Researcher: What surface of the target does this binder cover?

Modeller: A patch of helices and loops on MarR, the multiple antibiotic resistance protein from Alphaproteobacteria, where small nonpolar residues lie among charged ones. All structures and binding changes here are computed predictions, not observations.

Researcher: The target sequence is: MPVSREHKTARTQPYRLDEQVGYLLRLATQRHAHILQEHLPHELTPTQFAALMRLAELGTCSQNELGRQIAVDAATIKGVVDRLRKKGFVETHPDAGDKRRLMLSLVSGLDDMIAALHETGFHISERTLDPLDPDERAEFVRLLKKAAFADHSGG

The starting 68-residue minibinder is: GHVLSEESRRFIRRQANLLYDAKRRGDPAAAKAAEDALYYFSAGLTPLELREFYDIWDEVEEEWARRQ

The predicted pose of the binder on its target:
């Protein structure tokens, strides 16, 4: 049975890499990563930045909880925590309920640094989405959340 | 709903149990071996699988904490 162009599915169009979501996401991620790297102080990597921001939100948590919260593997989160401790930003202490369990927290006295990092994070987002007007930015963020969290609803 | 296979979930639970048993007994070599196995296993997991991986590990830790 012959198949005309009208009877074919949406796949009658030539494949164009510039229109593929995977490629577009990779380019957008590279742009974001570059902007983040250009603005982060203290030689922080993107993952170290994410760990600090999440720990500031949580206050105190285990290393496993931090890995879960920023979605990185156990070897990676161990390395991140080790480097943040060496930089003087994160400390460990025994859990009150189980002294063999180590908990993480920010070193005391870092409130001004954390506030500055929050402002840097906002600025990075603004720079990343600068090509979009305000309505486009709001819609992009809404749709990106919808796509990114599609698998986070309970099972 | 699980994203990890039953075999994978069982592996994680077993290694986490070995880890905390070794810590209670004061056997650092056994603890390191179990911890390294968990580290190695986690490296190939997707973000959703990592969430379940950490949930299982934490469940085991909490079970051991209640025994003290």
């Amino acid at each position: 049975m012959p198949v005309s162009r009208e009877h074919k599915t949406a796949r009658t169009q030539p494949y164009r890499l510039d229109e593929q979501v995977g490629y577009l996401l990779r380019l957008a991620t590279q742009r974001h990563a570059h902007i983040l790297q250009e603005h982060l102080p203290h030689e922080l990597t993107p993952t170290q930045f994410a760990a600090l921001m999440r720990l500031a939100e949580l206050g105190t948590c285990s290393q496993n909880e931090l890995g879960r919260q920023i979605a990185v593997d156990a070897a990676t989160i161990k390395g991140v925590v080790d480097r943040l401790r060496k930089k003087g930003f994160v400390e460990t202490h025994p859990d009150a309920g189980d002294k063999r369990r180590l908990m993480l927290s920010l070193v005391s006295g870092l409130d001004d640094m954390i506030a500055a990092l929050h402002e840097t994070g906002f600025h990075i987002s603004e720079r990343t989405l600068d090509p979009l007007d305000p309505d486009e930015r709001a819609e992009f963020v809404r749709l990106l959340k919808k796509a990114a969290f599609a698998d986070h609803s309970g099972g | 709903g699980h994203v990890l296979s039953e075999e994978s979930r069982r592996f994680i639970r077993r290694q986490a149990n070995l880890l905390y048993d070794a810590k209670r007994r004061g056997d650092p070599a056994a603890a390191k071996a179990a911890e390294d196995a968990l580290y190695y296993f986690s490296a190939g997991l997707t973000p959703l699988e990592l969430r379940e991986f950490y949930d299982i590990w934490d469940e085991v830790e909490e079970e051991w904490a209640r025994r003290q």

Each candidate modifies the best design so far, the parent. The binder's S42, in helix 2, touches target D73 and hydrogen-bonds to A74's backbone. Its Y54, in helix 3, lies against target N64, G67, R68 and A74, hydrogen-bonding to R68 and the V72–A74 backbone. Briefly: S42F+Y54Q and binding?

Modeller: Predicted to impair it greatly. No reliable bound structure emerges. Phenylalanine lacks serine's hydroxyl and glutamine lacks tyrosine's ring, so either replacement could be responsible.

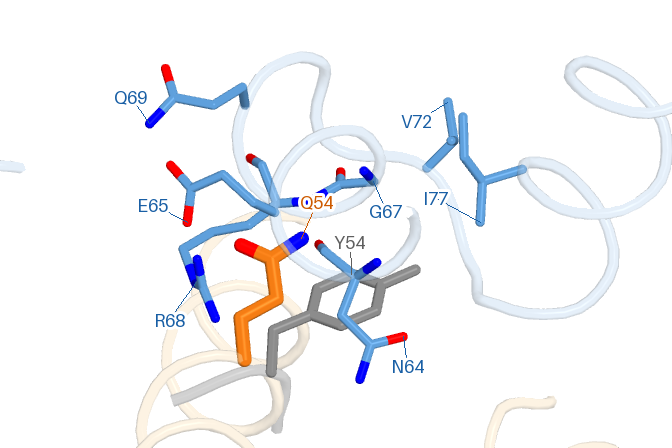
Y54Q on the parent's pose, with the old side chain gray, the new orange, and target residues including N64, R68 and V72 blue. Only one of the repeated predictions is pictured each time, with dashes for its possible hydrogen bonds; the text goes by what most predictions agree on, which may be fewer bonds.

Researcher: In helix 3, L48 touches target D151, and F53 touches target A74. After L48A+F53L, does the binder bind more or less avidly?

Modeller: Far less avidly, the predictions suggest. Its placement becomes uncertain, perhaps because smaller side chains cover less surface.

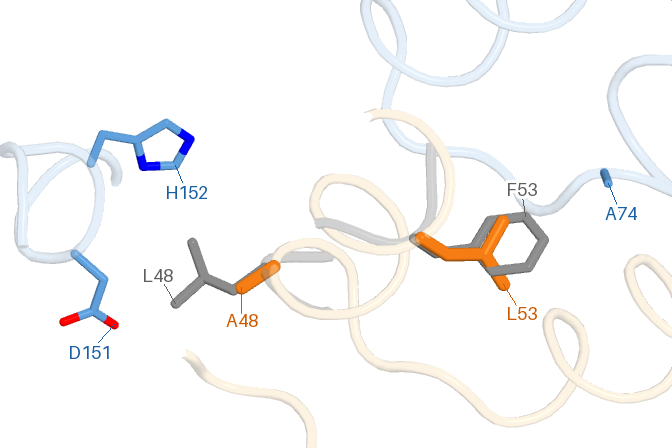
L48A+F53L on the parent's pose, beside target A74, D151 and H152.

Researcher: Also in helix 3, R51 grazes target R68 and H152, while E61 forms a salt bridge with target R101. Rate R51W+E61Q as positive, negative or null for affinity.

Modeller: Strongly negative, as modelled, with no dependable pose. Added bulk or lost charge might explain it.

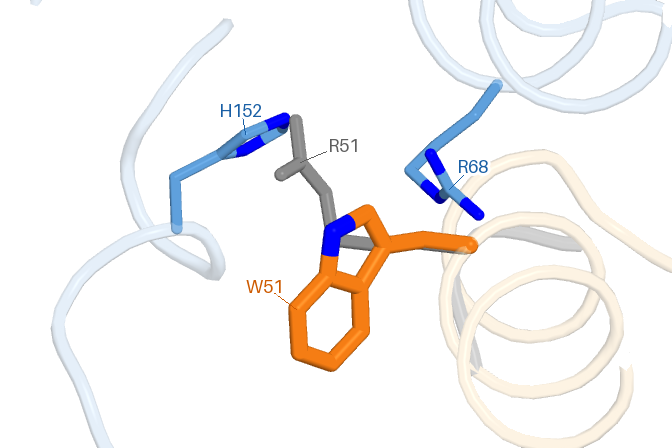
R51W on the parent's pose, beside target R68 and H152.

Researcher: P47, in helix 3, makes no lasting contact, whereas Y54 reaches the target's backbone. P47I+Y54N and binding?

Modeller: A large predicted loss, with no clear docking. Asparagine is probably too short to replace tyrosine, though removing proline could also alter the helix.

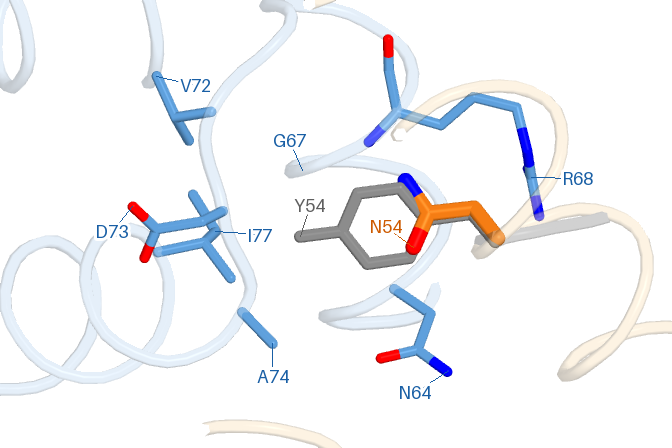
Y54N on the parent's pose, beside target N64, R68 and V72–A74.

Researcher: Next to Y54, D55 forms a salt bridge with target R68. Is binding tighter or weaker after Y54F+D55Y?

Modeller: Much weaker in the model, which finds no convincing pose. The ring at 54 survives, so the missing hydroxyl, the missing charge or the bulk at 55 may matter.

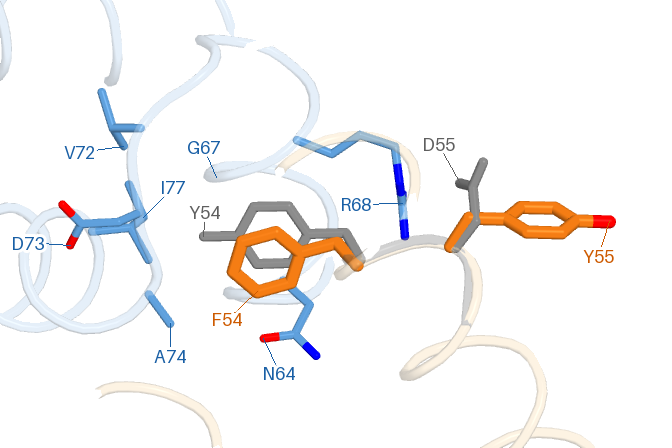
Y54F+D55Y on the parent's pose, beside target R68 and V72–A74.

Researcher: Further along, W57 rests on target N64, and D58 pairs with target R68 near the like-charged E65. How does W57Q+D58W rate?

Modeller: Strongly negative for predicted affinity, and the pose is unresolved. Lost packing and charge pairing may outweigh any relief from repulsion.

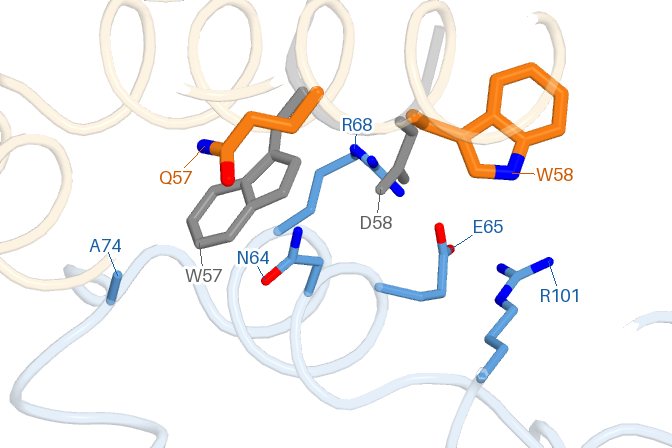
W57Q+D58W on the parent's pose, beside target N64, E65 and R68.

Researcher: E61 pairs with target R101, and A65, late in helix 3, brushes target D98. E61V+A65L and binding?

Modeller: Expected to impair it badly. No trustworthy pose appears. Greasy side chains may suit this charged loop poorly.

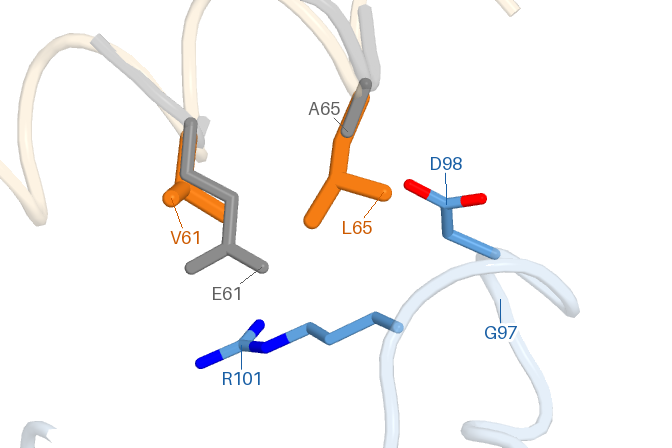
E61V+A65L on the parent's pose, beside target G97, D98 and R101.

Researcher: Neither F11 in helix 1 nor Y40 in helix 2 steadily contacts the target. More or less avid after F11Y+Y40A?

Modeller: Far more avid, by prediction, and this becomes the parent. Neither new residue makes steady contact, so contacts don't explain the gain. The binder's own packing may change.

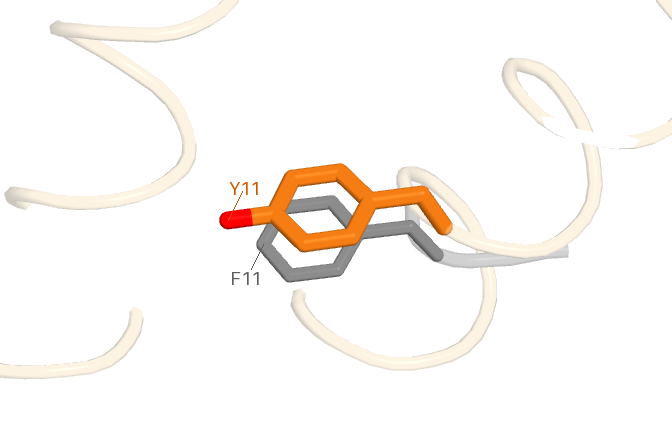
F11Y, with no target residue close enough to draw.

Researcher: In helix 2, Y39 lies against target A74, A75 and K78, and S42 bonds to target A74's backbone. Your rating for Y39V+S42R?

Modeller: Strongly negative, as computed, without a settled pose. Arginine may not fit where serine does, but the replacements aren't separated.

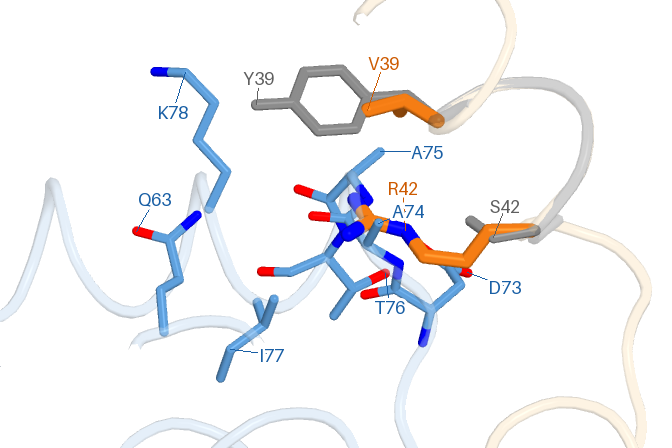
Y39V+S42R on the parent's pose, beside target D73, A74, A75 and K78.

Researcher: Take that same Y39 with H2, a binder loop residue without steady target contact. H2F+Y39G and binding?

Modeller: Predicted to improve it, so both join the parent. F2 makes no steady contact and G39 only skims target A74 and A75, leaving the gain unexplained. The ring at 39 seems dispensable, which casts suspicion on S42R in the previous candidate.

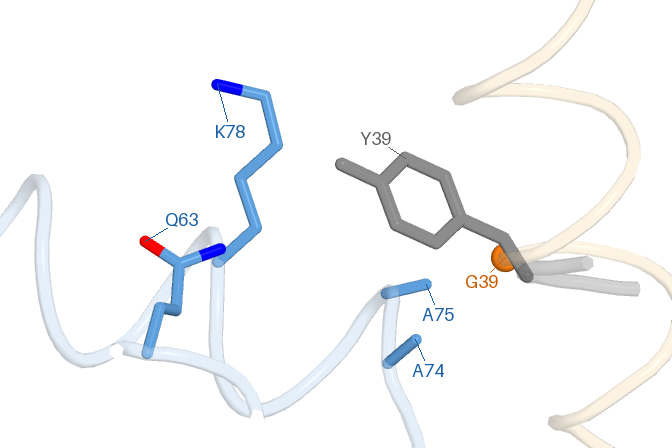
Y39G beside target Q63, A74, A75 and K78.

Researcher: D55 and D58 both pair with target R68, and D58 now hydrogen-bonds to target N64 too. More or less avid after D55W+D58L?

Modeller: Much less, the model suggests, and it cannot place the binder reliably. Leaving R68 without these acidic partners is a likely cause.

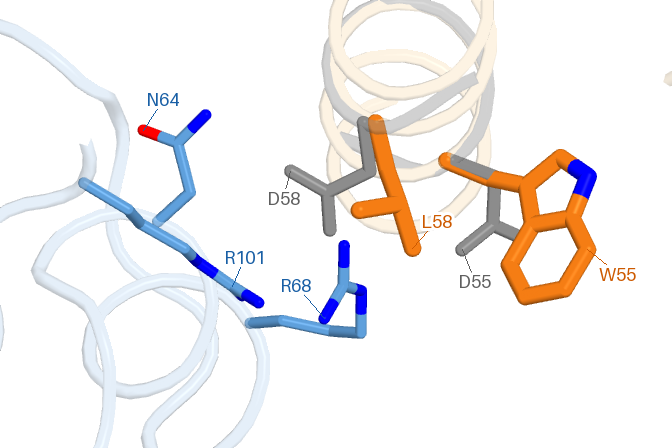
D55W+D58L on the parent's pose, beside target N64, R68 and R101.

Researcher: A43, in helix 2, grazes target D73, and E61 now only brushes target R101. Positive, negative or null for A43R+E61M?

Modeller: Predicted to be about null, so the parent stays. R43 skims target D73 and A75, M61 rests against target R101, and binder R51 settles against target R68. This parent apparently can do without an acid at 61.

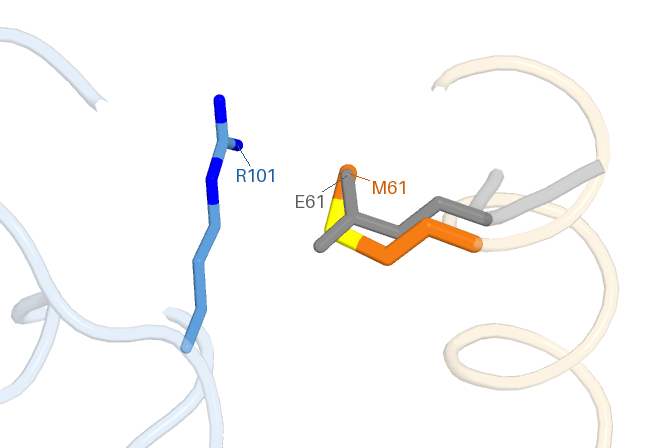
E61M beside target R101.

Researcher: L50, in helix 3, covers target V72 and D73, while D55 pairs with target R68. L50A+D55N and binding?

Modeller: A steep predicted drop, with no credible pose. Alanine offers less nonpolar surface, and asparagine keeps aspartate's shape without its charge. Either could matter.

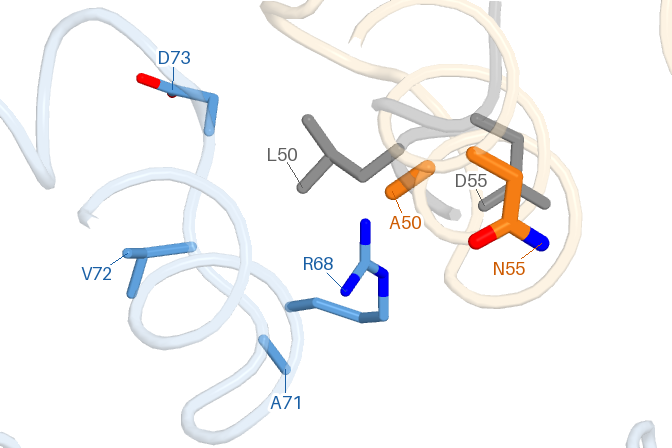
L50A+D55N beside target R68, A71, V72 and D73.

Researcher: L48 leans on target D151, and W57 on target N64. Does L48N+W57S bind more or less avidly?

Modeller: Less avidly, as modelled. N48 still touches D151 and hydrogen-bonds to it, while S57 hydrogen-bonds to N64. Such bonds compete with water and may not repay the lost nonpolar bulk.

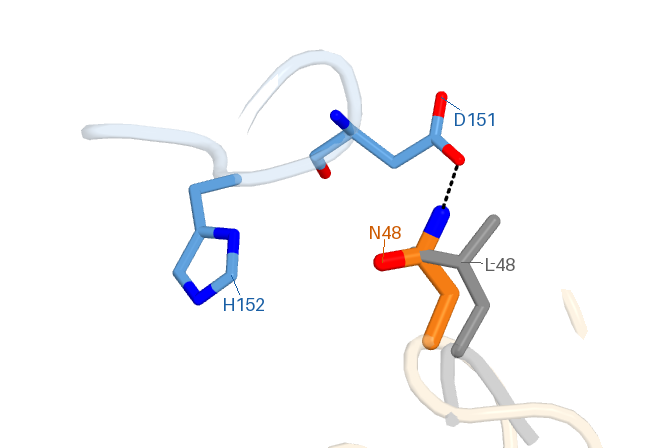
L48N beside target D151 and H152.

Researcher: Again L48 meets target D151, and Y54 bonds to the target's V72–A74 backbone. How would you rate L48F+Y54I?

Modeller: Strongly negative for computed affinity, with the placement uncertain. Isoleucine has neither tyrosine's reach nor its hydroxyl, a plausible cause, although F48 may contribute.

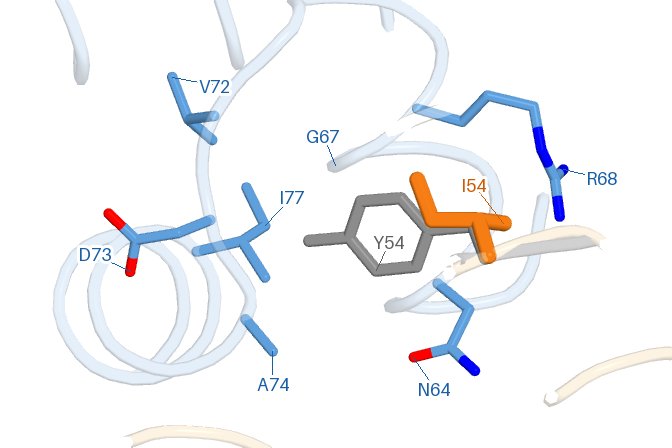
Y54I on the parent's pose, beside target N64, R68 and V72–A74.

Researcher: E35, in helix 2, scarcely reaches target Q63, and L48 sits against target D151. E35D+L48I and binding?

Modeller: Essentially no predicted effect, so the parent stays. D35 gains a salt bridge with target K78, and I48 keeps the D151 contact. Isoleucine probably substitutes adequately, while the new bridge may add little.

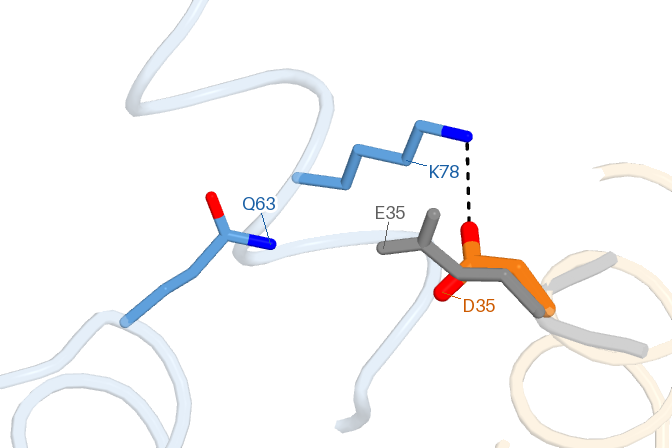
E35D beside target Q63 and K78.

Researcher: Which design is best overall?

Modeller: The one carrying H2F+F11Y+Y39G+Y40A, predicted to bind far better than the start: GFVLSEESRRYIRRQANLLYDAKRRGDPAAAKAAEDALGAFSAGLTPLELREFYDIWDEVEEEWARRQ

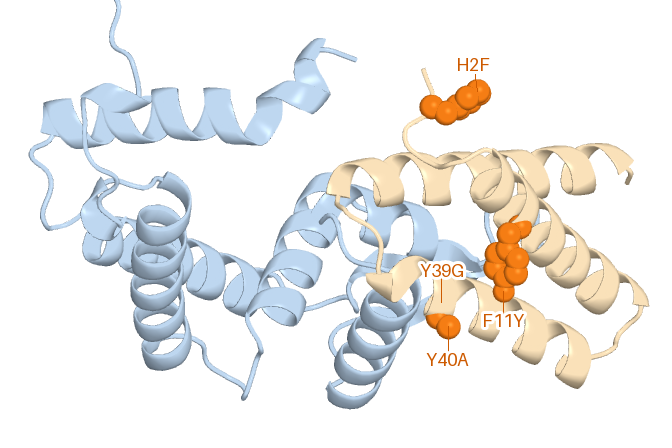
The final complex, with the target pale blue, the binder pale orange, and side chains that differ from the start as orange spheres.

Researcher: What does this target want from a binder?

Modeller: The predictions favor an interface carried by the binder's helix 3. That means tyrosine at 54 for packing and hydrogen bonds to the target's backbone, and acids at 55 and 58 facing target R68. Around them sit sizeable hydrophobic residues: L48 on target D151, L50 on V72 and D73, F53 on A74, and W57 on N64. Helix 2 supplies a small hydrogen-bonding residue, S42, against target A74.

The predictions disfavor candidates that replace Y54, neutralize those acids, enlarge S42 or shrink the hydrophobic residues. The gains come with small residues at 39 and 40 alongside changes away from the interface. Since every replacement comes paired with another, each position's individual role remains an inference.